# Mutating an antibody Fv against aryl-sulfate sulfotransferase

The target is aryl-sulfate sulfotransferase from Rhodobacterales.

Target sequence: MRPRKRSLILNGHNTSVSLEDLFWEELKNIAKEEELSINQLVAKIDESRNFEKSGLATELREFVLKHHLKKK

Starting Fv, with its heavy chain (HC) and light chain (LC) each numbered sequentially: VH: QVQLVQSGAEVKKPGASVKVSCKASGYTFTSGKINWMRQAPGQGLEWMGWINTSTGYATYADKFQGRVTFTLDTSISTAYMELSRLRSDDTAVYYCARELMVSPLSRLLDIWGQGTLVTVSS VL: DVVMTQSPLSLPVTLGQPASISCRSSQSYLSSNRKLDLHWYLQKPGQSPQLLIYEASNRFSGVPDRFSGSGSGTDFTLKISRVEAEDVGVYYCMQDVLFLYTFGQGTKLEIK

The structures and binding effects here are model predictions, so experiments could show something different.

## Trial 1: LC D37Q

When you put LC D37Q into the binder, predicted affinity rises sharply. The aspartate forms a salt bridge with target K44, whereas glutamine only grazes target E47. Elsewhere, HC Y60 gains a backbone hydrogen bond to target K70, and HC L105 loses one to K44. These contacts do not readily explain so large a gain. The variant becomes the current lead.

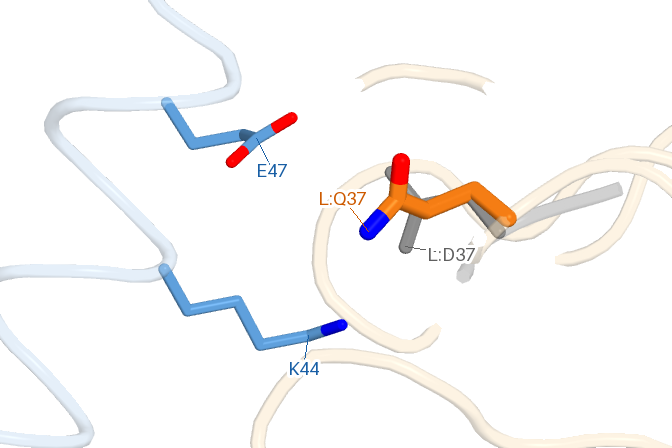
LC D37Q, with the old side chain in gray, the new one in orange, and target K44 and E47 in blue. Each close-up shows one of several predicted models, with close polar atoms joined by dashes; a bond that most other predictions lack is treated as absent in the text.

## Trial 2: LC Q27Y

Our model estimates that LC Q27Y diminishes binding. Glutamine rests against target N50, while tyrosine instead contacts target S48 and hydrogen-bonds to its backbone. LC R34 loses its own hydrogen bond to S48, so the ring may displace more than it adds. Glutamine stays.

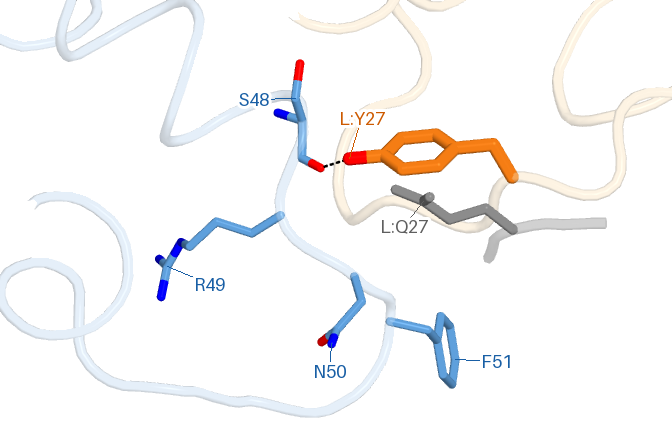
LC Q27Y beside target S48, R49, N50 and F51.

## Trial 3: LC L100F

Binding is evaluated for LC L100F, which is predicted to hurt it. Both side chains lie against target K70, but HC Y60 loses its backbone hydrogen bond to that lysine. The bulkier ring may disturb this neighboring contact, and leucine is kept.

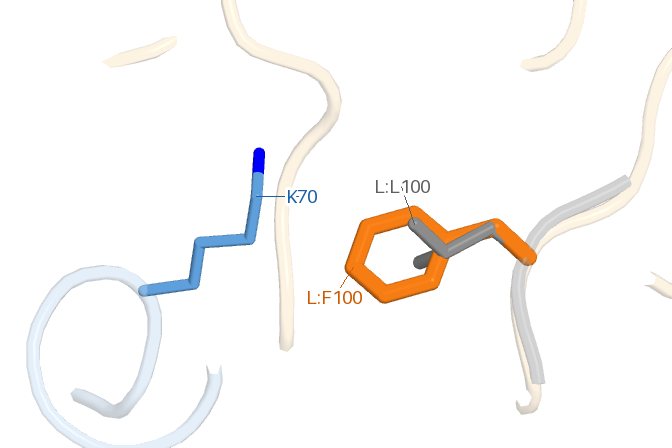
LC L100F next to target K70.

## Trial 4: LC Q37R

With LC Q37R in place, the modelled binder falls far short of the current lead. A light touch on target E47 gives way to a positive charge near target K44, which probably repels it. Neutral glutamine, favored over both aspartate and arginine, remains.

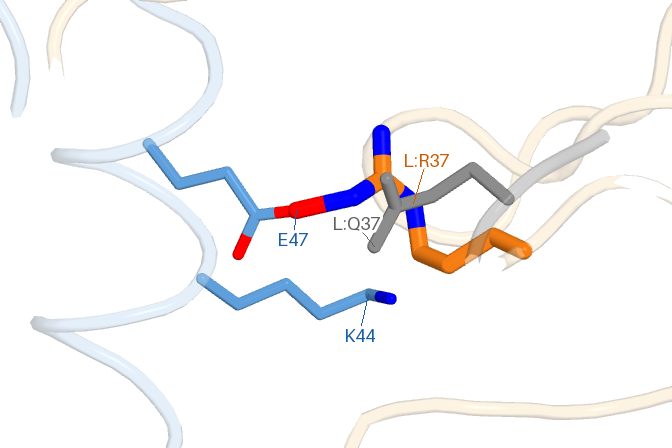
LC Q37R with target K44 and E47.

## Trial 5: HC L109F + LC S32R

Put simply, HC L109F + LC S32R is predicted to make this binder stick more tightly. LC S32 has no lasting target contact, but arginine reaches target D46 and E47, forming a salt bridge with D46 and a hydrogen bond to its backbone. That may outweigh the nearby positive charge of target R49. HC position 109 makes no steady contact before or after, though an indirect contribution cannot be excluded. Both mutations enter the current lead.

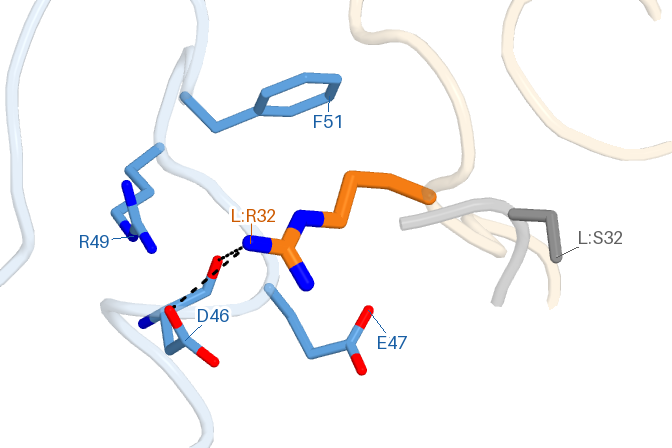
LC S32R among target D46, E47, R49 and F51.

## Trial 6: LC D96E

Bottom line on LC D96E: improved predicted binding. Either acid forms a salt bridge with target K44, and the longer glutamate may reach it more comfortably. Elsewhere, HC S31 gains a hydrogen bond to target E35 and HC T55 meets target E33, suggesting a small shift in the fit. The mutation is carried forward.

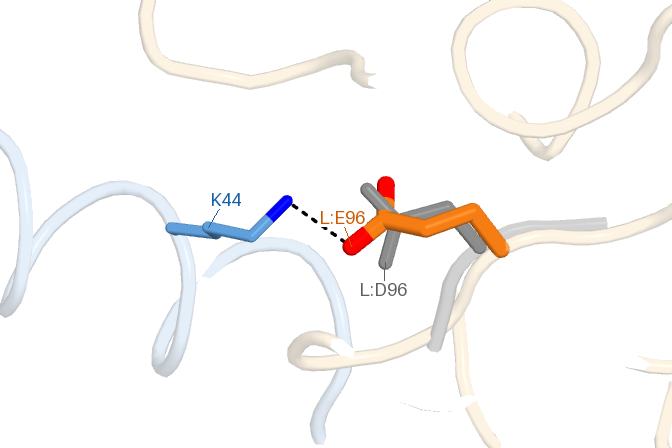
LC D96E alongside target K44.

## Trial 7: LC R32Y

When you introduce LC R32Y, computed affinity falls. Arginine pairs with target D46 and leans on F51, whereas tyrosine lies against target E47. Losing the salt bridge is a plausible cause, so the current lead keeps arginine.

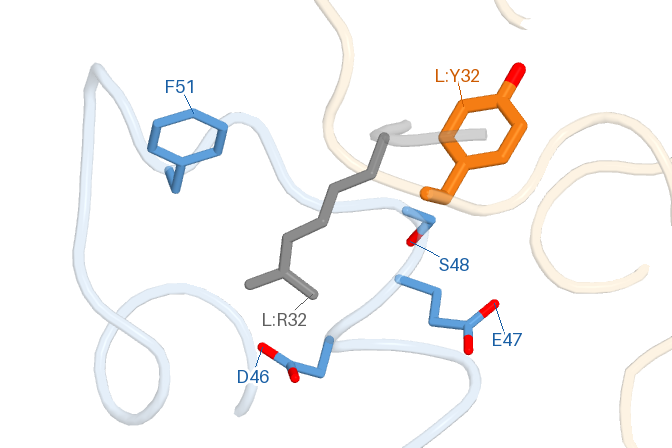
LC R32Y near target D46, E47, S48 and F51.

## Trial 8: LC E96Q + LC F99T

Our model estimates that LC E96Q + LC F99T greatly weakens binding. The variant cannot be placed reliably, so its contacts are unknown. Glutamine removes the charge that pairs with target K44, and threonine removes a ring nestled among target E34, L36, L41, K44 and F63. Either loss could matter, and neither mutation is kept.

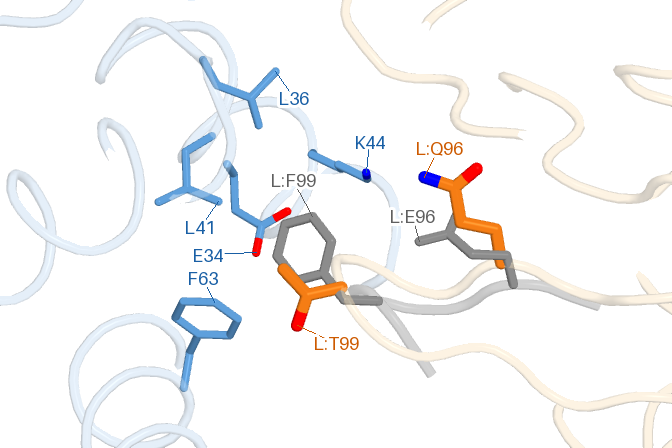
LC E96Q + LC F99T with target E34, L36, L41, K44 and F63.

## Trial 9: HC M101I

Binding is computed for HC M101I, which neither clearly helps nor hurts. Methionine touches target L36, while isoleucine touches target E35. HC G32 gains a backbone hydrogen bond to E35 as HC S31 loses its bond there. The exchanges may roughly cancel, and methionine stays.

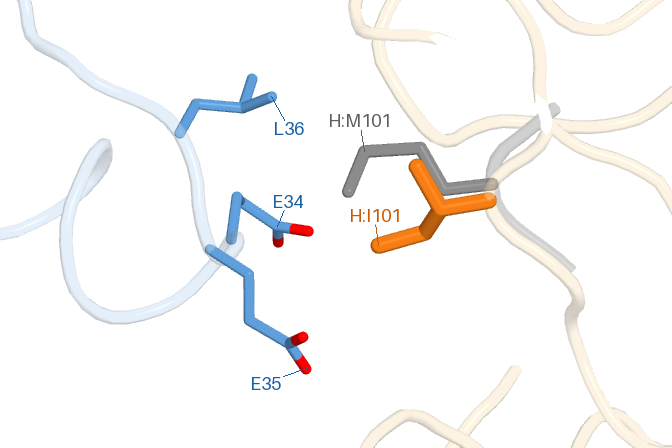
HC M101I beside target E34, E35 and L36.

## Trial 10: LC F99Y

With LC F99Y in place, the binder is predicted to trail the current lead by a wide margin. No trustworthy bound arrangement emerges, although tyrosine adds only a hydroxyl. Phenylalanine's neighbors include target L36, L41 and F63, a hydrophobic patch that may lack room or a hydrogen-bond partner for that group. Phenylalanine is retained.

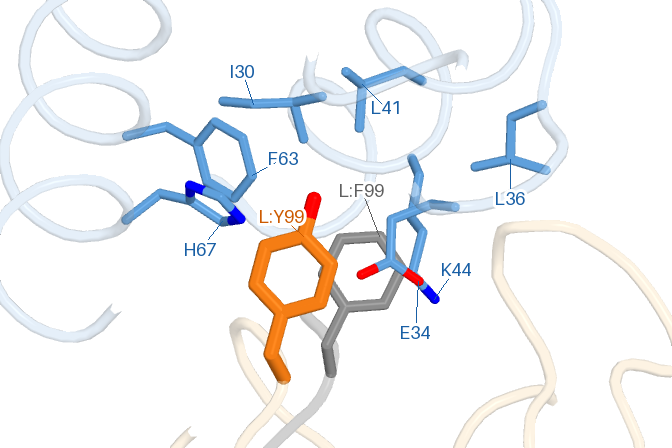
LC F99Y overlaid on the current lead's pose, with target residues including L36, L41 and F63.

## Trial 11: LC L98F

In short, LC L98F loosens the binder's predicted grip. Leucine fits against target K44, I45, S48 and F63, and phenylalanine keeps all but the K44 contact. A flat ring seems to suit this surface less well than branched leucine, which remains.

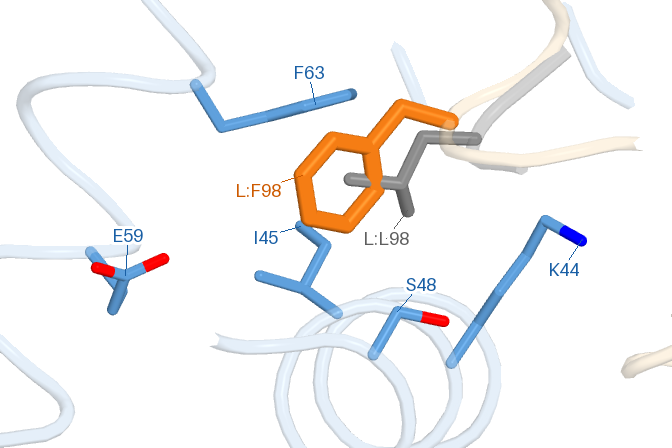
LC L98F among target K44, I45, S48, E59 and F63.

## Trial 12: LC N33H

The verdict on LC N33H: predicted binding is essentially unaffected. Histidine preserves the backbone hydrogen bond to target E47 and adds side-chain bonding and packing there. Losses elsewhere, including the HC L105 backbone bond to target K44, may offset this. The current lead stands.

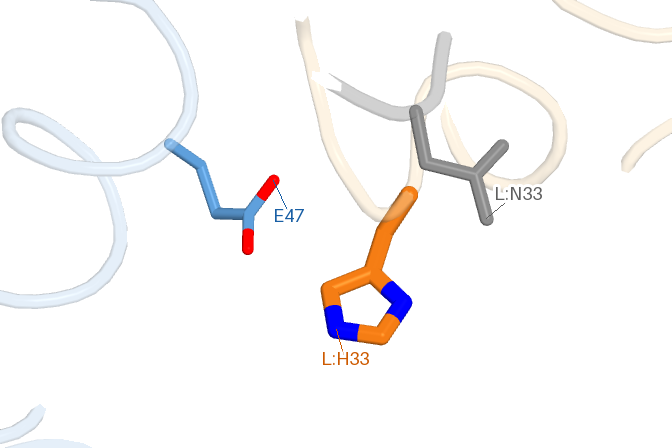
LC N33H next to target E47.

## Trial 13: HC S31E

When you put HC S31E into the binder, predicted affinity holds. Serine hydrogen-bonds to target E35, which glutamate merely brushes, suggesting that this bond contributes little. The mutation is not adopted.

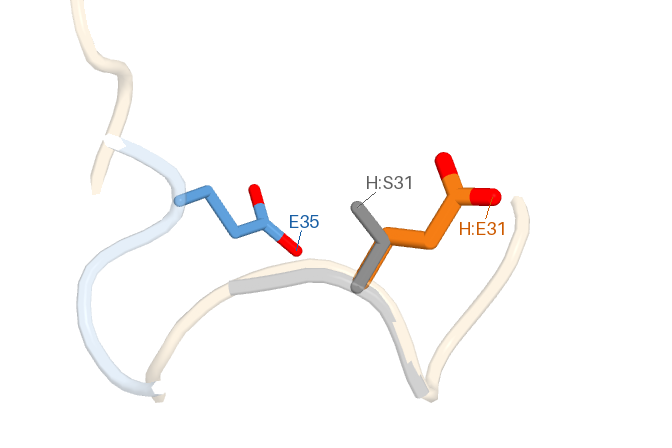
HC S31E near target E35.

## Trial 14: HC T59I + HC R107E

Our model estimates that HC T59I + HC R107E severely reduces binding. In the current lead, HC T59 contacts target K70, while HC R107 holds target E34 through a salt bridge and a hydrogen bond to its backbone. Glutamate would probably repel E34, but the variant has no dependable pose and neither mutation is tested alone. Both are dropped.

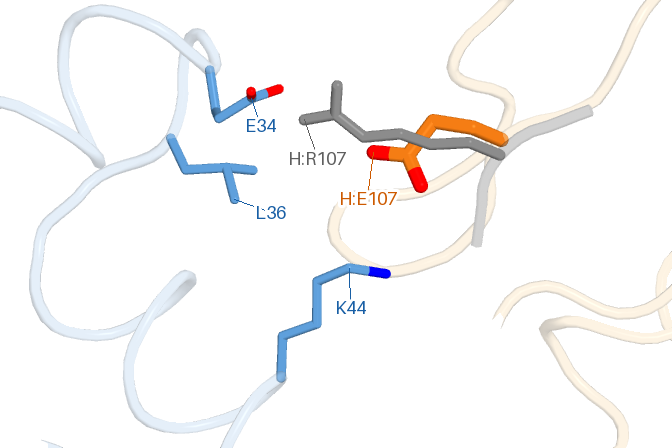
HC R107E overlaid on the current lead's pose, with target E34, L36 and K44.

## Trial 15: LC N33T

Binding is modelled for LC N33T, which leaves it about level. A backbone hydrogen bond to target E47 gives way to packing against that residue, while LC R32 gains a salt bridge to it, perhaps compensating. Asparagine stays.

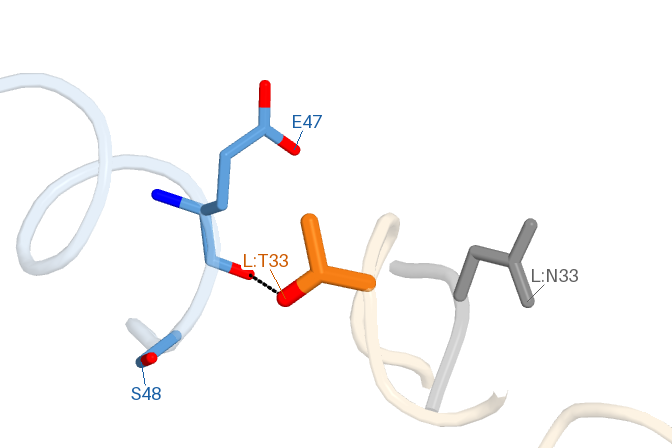
LC N33T beside target E47 and S48.

## Trial 16: LC R32N + LC F99V

With LC R32N + LC F99V in place, the binder is expected to bind far more weakly than the current lead. Its placement is uncertain, so only the old contacts offer clues. Asparagine cannot form the salt bridge with target D46, and valine probably underfills the patch around target L36, L41 and F63. Their effects cannot be separated, and both are discarded.

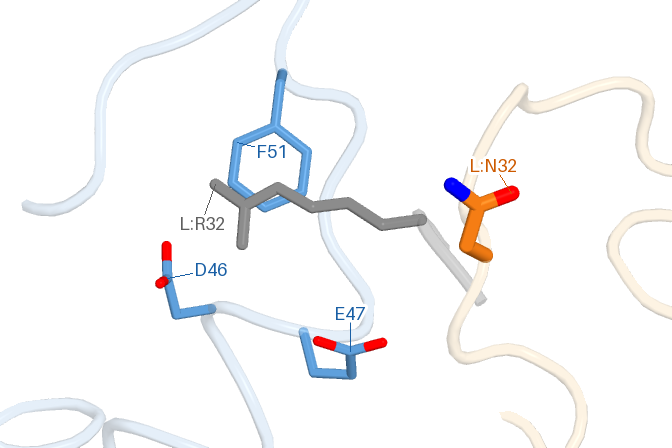
LC R32N overlaid on the current lead's pose, with target D46, E47 and F51.

## Trial 17: LC Y29W

Put simply, LC Y29W is predicted to leave the binder sticking much as before. Either ring rests on target N50, and LC S31 loses a hydrogen bond to the target E47 backbone at little apparent cost. Tyrosine is kept.

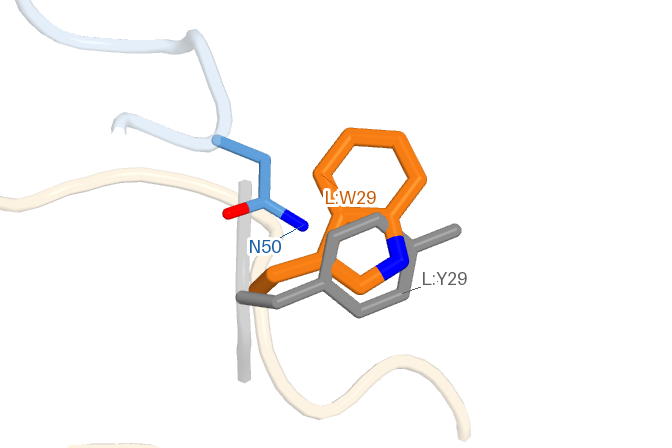
LC Y29W alongside target N50.

## The final design: HC L109F + LC S32R + LC D37Q + LC D96E

The best design overall comes from trial 6 and is predicted to bind far better than the start, with a confidently modelled interface.

Final sequence: VH: QVQLVQSGAEVKKPGASVKVSCKASGYTFTSGKINWMRQAPGQGLEWMGWINTSTGYATYADKFQGRVTFTLDTSISTAYMELSRLRSDDTAVYYCARELMVSPLSRLFDIWGQGTLVTVSS VL: DVVMTQSPLSLPVTLGQPASISCRSSQSYLSRNRKLQLHWYLQKPGQSPQLLIYEASNRFSGVPDRFSGSGSGTDFTLKISRVEAEDVGVYYCMQEVLFLYTFGQGTKLEIK

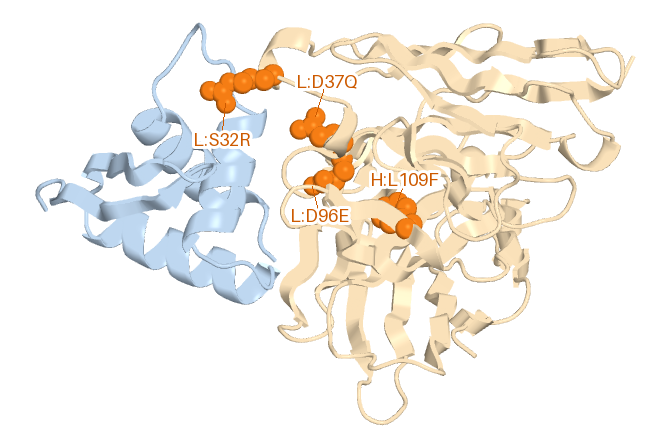
The final complex, with the target in pale blue, the binder in pale orange, and side chains that differ from the start as orange spheres.

## What this target wants from a binder

The predictions favor closely fitted hydrophobic side chains in the third LC binding loop: phenylalanine at LC 99 against target L36, L41 and F63, and leucine at LC 98 against target I45 and F63. They disfavor tyrosine at LC 99 strongly, and phenylalanine at LC 98 or LC 100 more moderately.

Near target K44, they favor glutamate at LC 96 for a salt bridge, but neutral glutamine at LC 37, which hydrogen-bonds to target S48 in the final design. Aspartate and arginine both fare much worse at LC 37, so a salt bridge alone does not guarantee better predicted binding.

Arginine is favored at LC 32, facing target D46, and probably at HC 107, facing target E34, although the latter rests on a paired mutation. HC K33 and HC D62 also form salt bridges, with target E34 and K70 respectively, but are untested. HC 31, HC 101, LC 29 and LC 33 tolerate the substitutions tried, with no clear predicted gain.